# Designing a minibinder against a Panacea domain

The target was the bacterial antitoxin SocA-like Panacea domain-containing protein.

Target sequence: MVNVHDVAVYILEKMGPLMAMKLQKLVYYSQAWSLVWDEEPLFSEKIEAWANGPVVPALYNSHRGQFKVSELSEGNSSNLTPTQRETIDEVINFYGDRSSLWLSDLTHKEDPWIDARQGLMLGERGNKEITHAAMAEYYSSL

Starting minibinder sequence: VSGYPAAQIDFLAGVAFYAAAMTVAELARMFGLTPEEVREALAQWYRVLAAFRRERRREERREERR

Modelled complex:
Amino acid sequence: MVNVHDVAVYILEKMGPLMAMKLQKLVYYSQAWSLVWDEEPLFSEKIEAWANGPVVPALYNSHRGQFKVSELSEGNSSNLTPTQRETIDEVINFYGDRSSLWLSDLTHKEDPWIDARQGLMLGERGNKEITHAAMAEYYSSL
Amino acid sequence: VSGYPAAQIDFLAGVAFYAAAMTVAELARMFGLTPEEVREALAQWYRVLAAFRRERRREERREERR
């Protein structure tokens, strides 16, 4: 099974260096649309509802301390199947030109993040999981 | 959006992103800021985000009228 680092490395290869927030958003949407289009997750690492949007903590730990992420110490894009690459490519095509600000605003309006943030104020720390079921339900209805 | 350059907005986003799991002292060290500058950057981010949301809502209302 591929892991989140394989996905992130592929995105960095396609787009070059990215702001950490933007990388995390593209990884998130890659998982969301894999669940909808391919009916399978890309990766099993947990996604959490952090103050400024969805974050995969396992990936966060790999780029912690990097303002702009250009490469990671682990991950291999060769682990992705052609179908998985097609899904990620579509995510890049749709979201890739959007700013970190635009993507942050978008995820704050979507039910998977909102529901995992129940009871929290804007900017308040939280780490509730955004489940595959929540993502599949919301993004399939779009 | 806020009158800030895009590079400044990206900087604020970076500080805010890492603030979810880092202390002010850790952020200050990482970004080469004082603790006061970290707190100001976080405040600026949420002001920028609020302004962006207001602009997006105005655009949505204009489109609904068409």
């Amino acid at each position: 099974m591929v892991n989140v680092h394989d996905v992130a490395v592929y995105i960095l290869e396609k787009m070059g260096p990215l702001m950490a927030m933007k990388l995390q958003k593209l990884v998130y949407y890659s998982q969301a649309w894999s669940l909808v289009w391919d009916e399978e997750p890309l990766f099993s690492e947990k996604i959490e509802a952090w103050a400024n949007g969805p974050v995969v903590p396992a990936l966060y730990n790999s780029h912690r301390g990097q303002f702009k992420v250009s490469e990671l110490s682990e991950g291999n894009s060769s682990n992705l199947t052609p179908t998985q690459r097609e899904t990620i490519d579509e995510v890049i095509n749709f979201y890739g030109d959007r700013s970190s600000l635009w993507l942050s605003d978008l995820t704050h309006k979507e039910d998977p993040w909102i529901d995992a943030r129940q009871g929290l104020m804007l900017g308040e720390r939280g780490n509730k999981e955004i489940t595959h079921a929540a993502m599949a339900e919301y993004y399939s209805s779009l | 959006v806020s009158g800030y350059p895009a590079a400044q907005i990206d900087f604020l986003a970076g500080v805010a992103f890492y603030a979810a799991a880092m202390t002010v002292a850790e952020l200050a060290r990482m970004f080469g800021l004082t603790p006061e500058e970290v707190r100001e950057a976080l405040a600026q981010w949420y002001r920028v985000l609020a302004a962006f949301r207001r602009e997006r809502r105005r655009e949505e209302r204009r489109e609904e009228r068409r």

All structures were predicted, and every judgment of binding was computed from them rather than measured.

## Helix 1 and the loop that follows it

Adding A16T to the binder was predicted to make binding no different. The binder's Ala16, in helix 1, had hydrogen-bonded to target Asn52 through its backbone. Threonine, which brought a hydroxyl group, also bonded to Asn52, while binder Trp45 stopped packing against that residue. One polar link seemed to have stood in for another, and the starting sequence remained the working design.

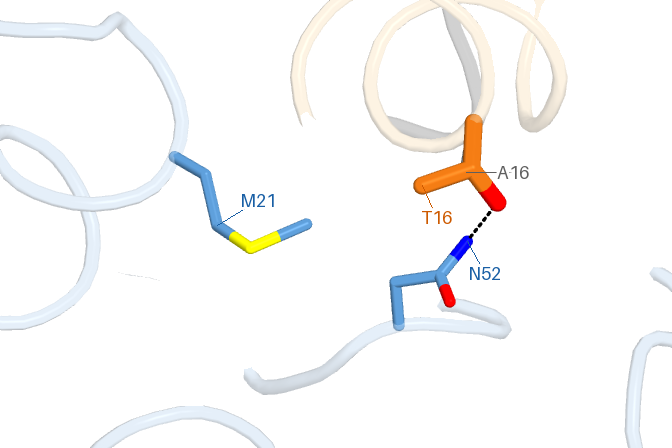
A16T beside target Met21 and Asn52, with the old side chain in gray, the new one in orange and target residues in blue. These views use one predicted model apiece and draw its polar contacts as dashes; the description keeps to bonds found in a majority of the models.

Versus the working design, the T23S mutant was modelled as an equally good binder. Threonine and serine at this loop position both only grazed target Arg125. The methyl group that distinguishes them apparently did little at the interface, and Thr23 stayed.

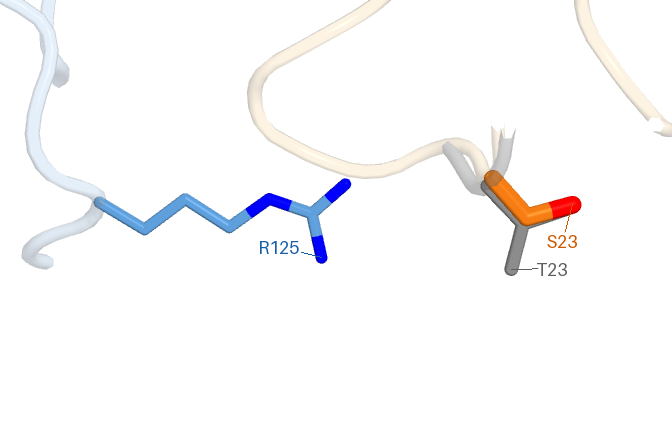
T23S shown with target Arg125.

With D10M in place, the binder was predicted to underperform the working design. Asp10 in helix 1 had rested against target Met19, and methionine did the same. Elsewhere, binder Arg53 gained a hydrogen bond to target His108, but binder Phe11 and Leu49 lost their respective contacts with target Phe67 and Asp105. Those losses, or the removal of a polar group, may have caused the decline.

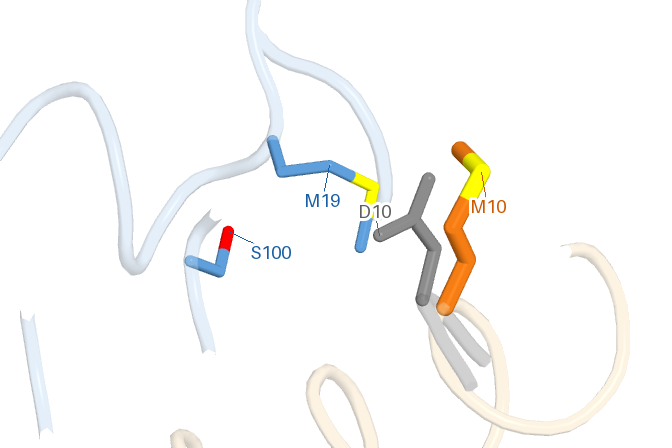
D10M shown with target Met19 and Ser100.

What Y18E+A21L did to predicted binding was leave it as it was. The binder's Tyr18 had lain against target Ala20, Tyr60, His63, Arg64 and Gln66, with hydrogen bonds to His63 and Gln66. Glutamate engaged only Tyr60, through packing and a hydrogen bond. Binder Leu21 kept alanine's contacts with target Trp50 and Tyr60, while target Arg64 lost its contact with binder Met22 and its salt bridge with binder Glu26. The larger leucine might have offset these losses, but neither replacement was tried alone, and neither was kept.

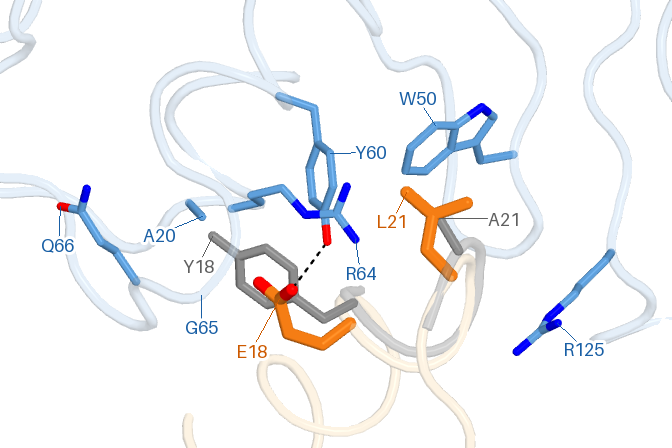
Y18E+A21L among target residues including Trp50, Tyr60, Arg64 and Gln66.

The D10E mutant was expected to bind the target about as well as the working design. The longer acid gave up the contact with target Met19 and formed hydrogen bonds to the backbone and side chain of target Ser100. Together with D10M, this suggested that the position suited a carboxylate of either length better than a hydrophobic chain. Asp10 was retained.

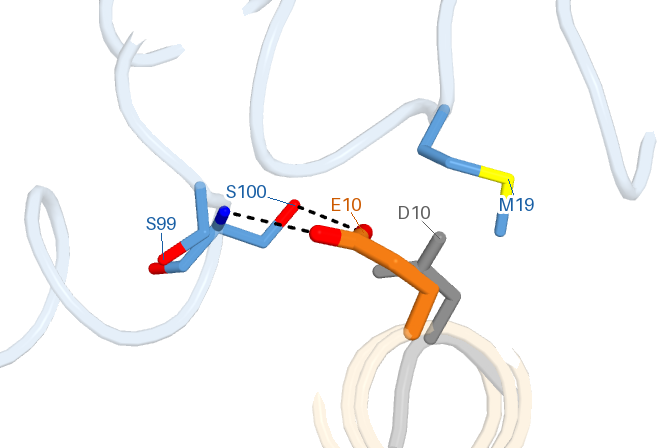
D10E shown with target Met19, Ser99 and Ser100.

## Helix 3 and the end of helix 1

Adding R47E to the binder made no difference to computed binding. Neither arginine nor glutamate at this helix 3 position held a lasting contact with the target, which probably explained why even a reversal of charge was tolerated. The replacement was not adopted.

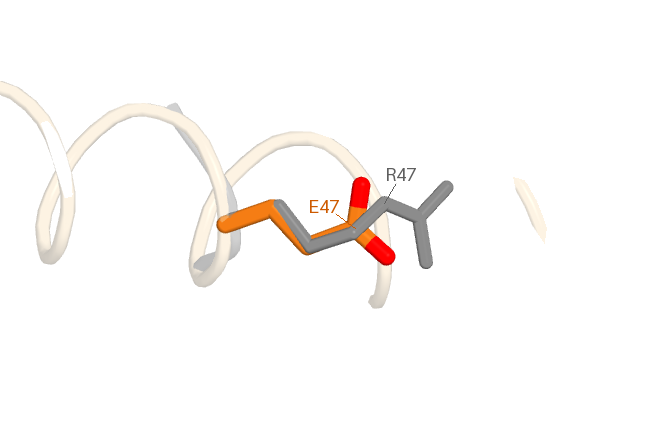
R47E, with no target residue near enough to draw.

Versus the working design, the A20W mutant was predicted to be the weaker binder. The binder's Ala20, near the end of helix 1, had sat against target Trp50 and hydrogen-bonded through its backbone to target Arg125. The mutant could not be positioned reliably, so its contacts were uncertain. A plausible reading was that the bulky indole did not fit where a methyl group had.

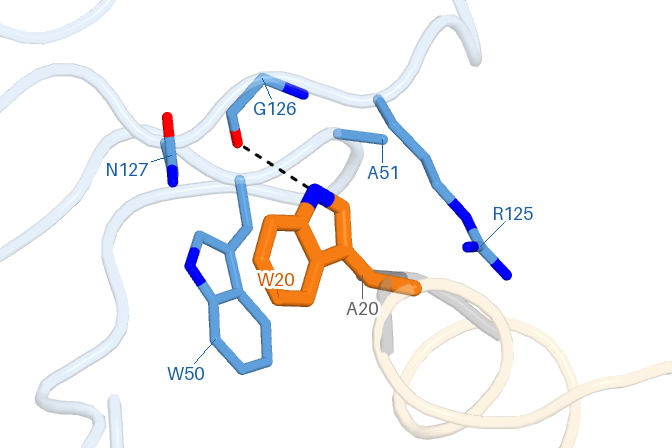
A20W with nearby target residues, including Trp50, Ala51 and Arg125.

With V48A in place, the binder outperformed the working design in the predictions. Val48 in helix 3 had pressed against target Leu101, which alanine hardly reached. Binder Trp45 gained packing against target Ser100 and lost it against target Asn52, and binder Tyr18 no longer packed against target His63. Alanine favors a helix more than valine does, and its smaller size may have let helix 3 settle differently, though the contacts alone did not explain the gain. V48A entered the working design.

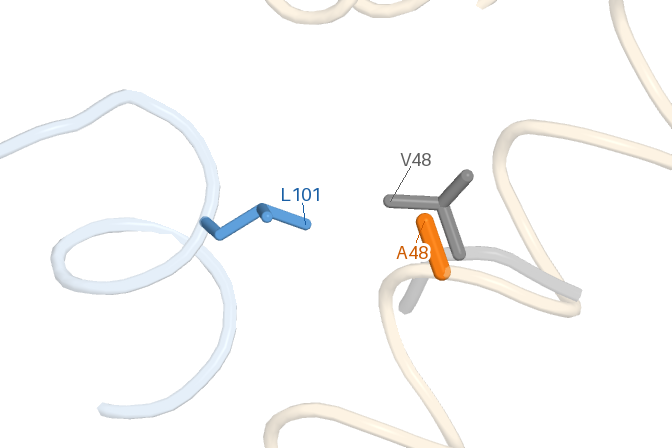
V48A shown with target Leu101.

What F52E did to modelled binding was strengthen it. Glutamate lay against the same target residues as phenylalanine had: Leu101, Trp102 and Asp105. One turn further along helix 3, binder Arg56 gained a hydrogen bond to the backbone of target Trp102 and contacts with target Asp105 and Leu106. Binder Phe11 and Trp45 drew away from target Phe67 and Ser100, respectively. An acid beside the target's Asp105 would ordinarily look unfavorable, but Glu52 may have helped to orient Arg56 toward the target. F52E was carried forward with V48A.

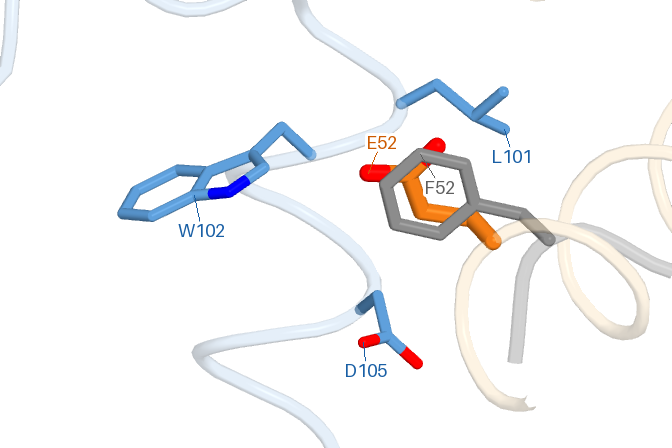
F52E shown with target Leu101, Trp102 and Asp105.

The A19G mutant was predicted to bind about as avidly as the working design. This helix 1 position hydrogen-bonded to target Arg125 through its backbone, so the bond survived the loss of the methyl group. Binder Phe11, Val15 and Tyr18 gained contact with target Phe67, and binder Arg56 lost its packing against target Asp105. These shifts brought no net advantage, and Ala19 stayed.

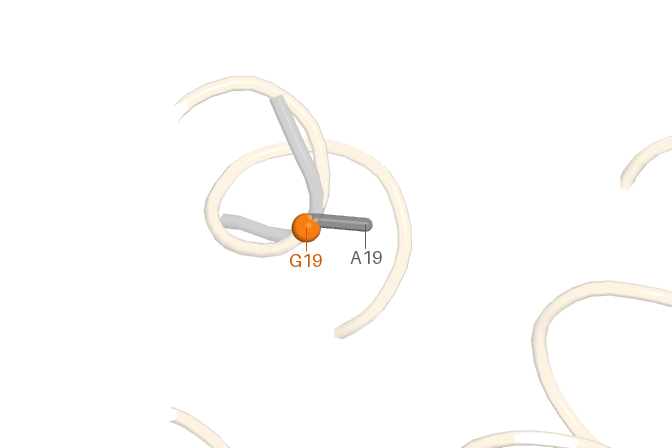
A19G, with no target residue close enough to appear.

Adding A51E to the binder was expected to leave binding unchanged. Neither the old nor the new side chain at this helix 3 position engaged the target consistently, so the added charge presumably had no partner there to attract or repel. The working design kept Ala51.

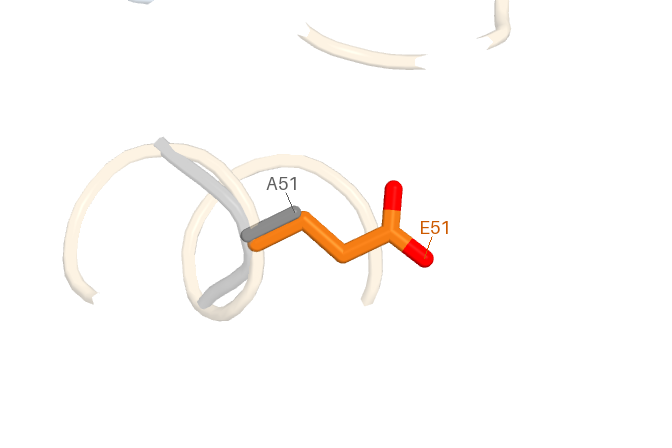
A51E, with no target residue within drawing distance.

Versus the working design, the L49F mutant was computed to be the weaker binder. Leu49 in helix 3 had fitted against target Leu101, Ser104 and Asp105. Phenylalanine kept those contacts and also reached target His108, while binder Phe11 regained target Phe67. The added contacts did not account for the decline, although the rigid ring may have suited the space less well than leucine did.

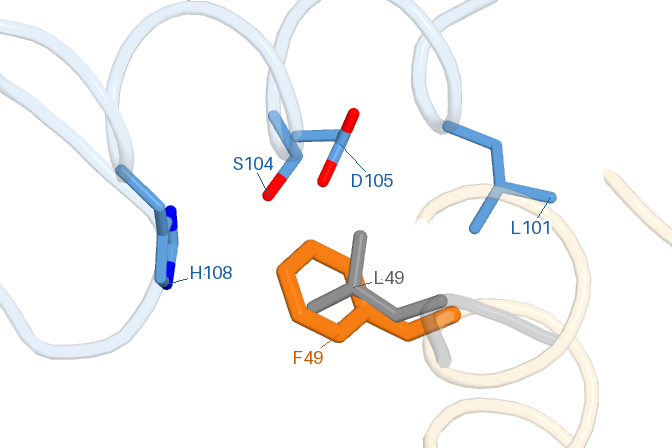
L49F shown with target Leu101, Ser104, Asp105 and His108.

## The contact face of helix 1, the loop and helix 2

With F17S in place, the binder was predicted to underperform the working design by a wide margin. Phe17 in helix 1 had nestled among target Ala20, Met21, Gln24, Val55, Tyr60 and His63, of which serine reached only Met21. Binder Ala13, Tyr18 and Arg56 also lost packing against target Met21, Ala20 and Asp105, respectively. New contacts from binder Phe11 to target Phe67 and from binder Tyr18 to target His63 did not compensate. The small polar side chain most likely left a largely hydrophobic pocket unfilled.

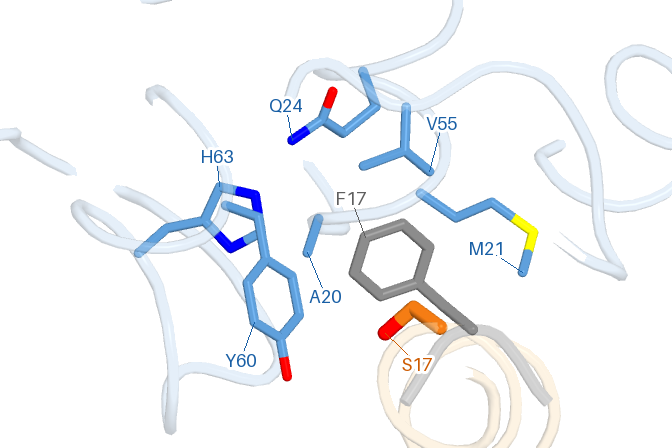
F17S among target Ala20, Met21, Gln24, Val55, Tyr60 and His63.

What T23H+A28E did to predicted binding was strengthen it. His23 in the binder's loop only brushed target Arg125, as threonine had, and position 28 in helix 2 had no persistent target contact before or after. The differences lay elsewhere, as binder Phe11, Val15 and Tyr18 gathered against target Phe67, while binder Ala20, Met30 and Arg56 lost packing against target Trp50, Gly65 and Asp105, respectively.

The same Phe67 contacts had appeared with A19G without benefit, so they were not a sufficient explanation. An effect on the binder's own conformation was possible, but neither replacement could be credited separately. Both joined the working design.

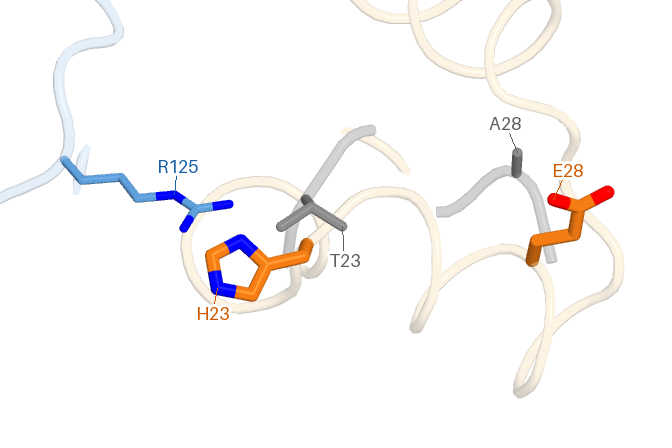
T23H+A28E shown with target Arg125.

## Helices 2 and 3

The A51E mutant, now made on this updated background, was expected to bind about as well as the working design. Position 51 of the binder again made no stable contact with the target as either alanine or glutamate, and the replacement was again left out.

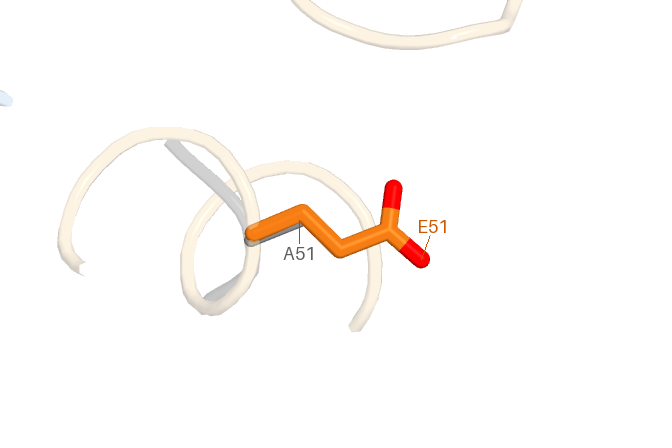
A51E in close-up, with no target residue near enough to show.

Adding M30Y+W45Y to the binder was predicted to make binding far weaker. In helix 2, Tyr30 exchanged methionine's packing against target Arg64 for a hydrogen bond. In helix 3, Trp45 had spanned target Met21, Asn52, Leu101 and Ser104 and hydrogen-bonded to Asn52, whereas tyrosine only leaned on Leu101 and bonded to Ser104. Binder Leu49 also lost target Ser104, and binder Arg56 came close to the like charge of target Lys109. Loss of the broad indole surface was a plausible cause, but the paired replacements left the share of each unknown.

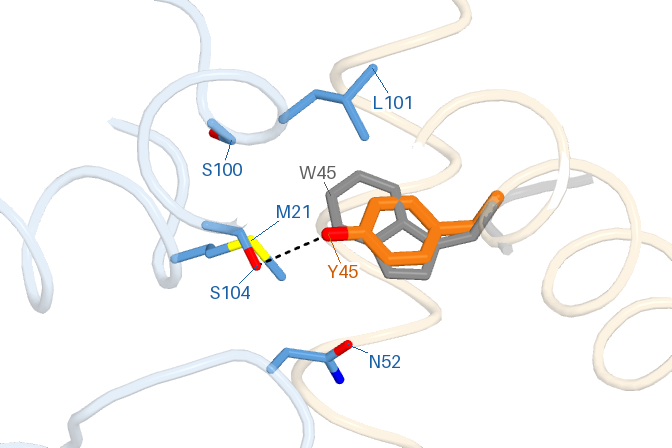
W45Y shown with target Met21, Asn52, Ser100, Leu101 and Ser104.

Versus the working design, a repeat of R47E was modelled as an equally good binder. The replacements adopted since its first appearance had not brought this helix 3 position into steady contact with the target, and its charge still seemed unimportant. Arg47 remained.

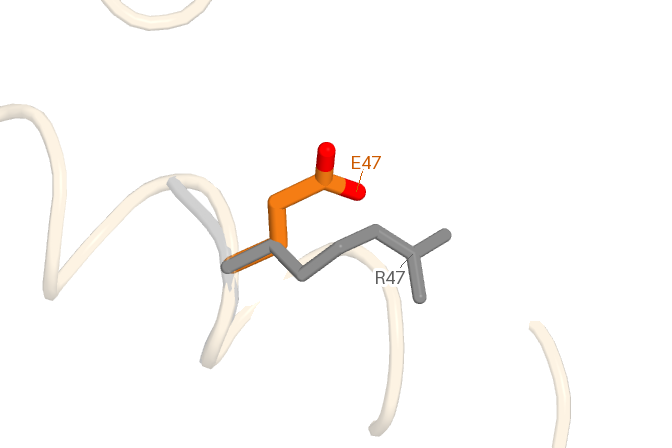
R47E in close-up, with no target residue within drawing distance.

With R56M in place, the binder was expected to underperform the working design. Arg56 in helix 3 had formed a salt bridge with target Asp105, hydrogen-bonded to the backbone of target Trp102 and lain along target Leu106 and Lys109. Methionine merely rested against Trp102 and Asp105. It offered a long flexible chain without a charge or a hydrogen-bond donor, which suggested that arginine's guanidinium group was the valuable part.

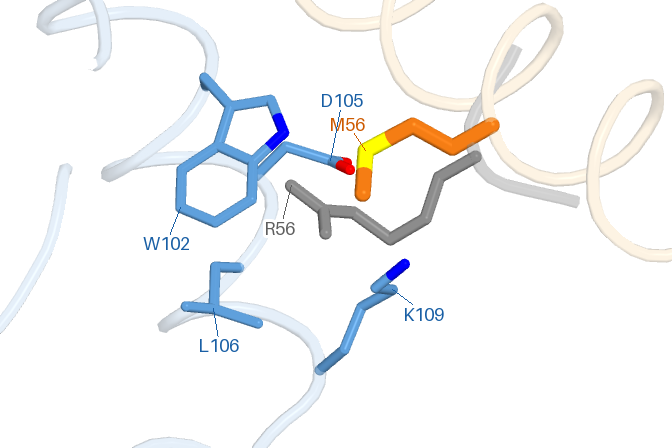
R56M shown with target Trp102, Asp105, Leu106 and Lys109.

## The middle of helix 1

What G14Q did to computed binding was weaken it. The binder's Gly14 had scarcely met target Met19 and Phe67. Glutamine packed against both and against target Ala20, and it hydrogen-bonded to the target backbone at Ala20, Met21 and Phe67. However, binder Val15 and Tyr18 lost their hold on Phe67. Binder Met30 moved from target Arg64 to Gly65 and Gln66, and binder Ala20 regained target Trp50. Inserting a side chain here may have disturbed the surrounding fit by more than the new bonds repaid, and Gly14 stayed.

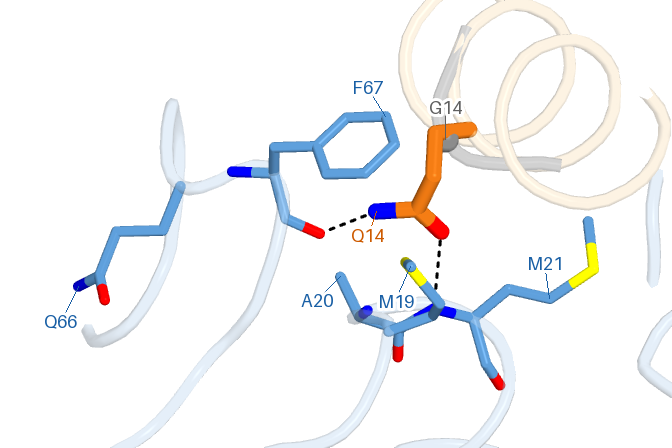
G14Q among target Met19, Ala20, Met21, Gln66 and Phe67.

## The whole interface

The best design carried T23H+A28E+V48A+F52E. It was predicted to bind far better than the starting design, and its interface was modelled with confidence.

Final sequence: VSGYPAAQIDFLAGVAFYAAAMHVAELERMFGLTPEEVREALAQWYRALAAERRERRREERREERR

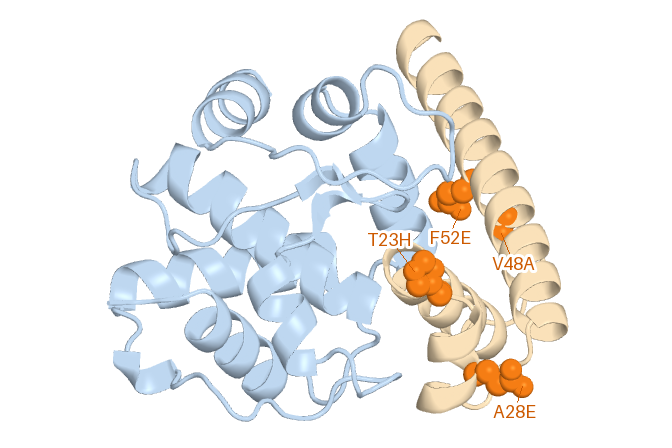
The final complex, with the target in pale blue, the binder in pale orange and the side chains of T23H+A28E+V48A+F52E as orange spheres.

On binder helix 1, the predictions favored a large hydrophobic ring at position 17, filling the pocket around target Met21, Val55 and Tyr60. They preferred small residues nearby, with glycine over glutamine at binder position 14 and alanine over tryptophan at 20, and either acid over methionine at 10. Backbone hydrogen bonds tied this helix to target Asn52 and Arg125. Binder Tyr18 made extensive contacts, yet could be replaced without predicted cost when position 21 changed with it.

On binder helix 3, the predictions favored alanine at 48, leucine at 49 and glutamate at 52 along the target helix bearing Leu101, with arginine at 56 to pair with target Asp105. They also favored keeping binder Met30 and Trp45 and adopting His23 and Glu28, although each pair was judged only as a unit. The replacements tried at binder positions 16, 19, 47 and 51 made little difference.

The changes to avoid, by these predictions, were shrinking the binder's Phe17, turning Met30 and Trp45 together into tyrosines, removing the charged groups at 10 or 56, and adding bulk at 14, 20 or 49, even where the larger side chain touched more of the target.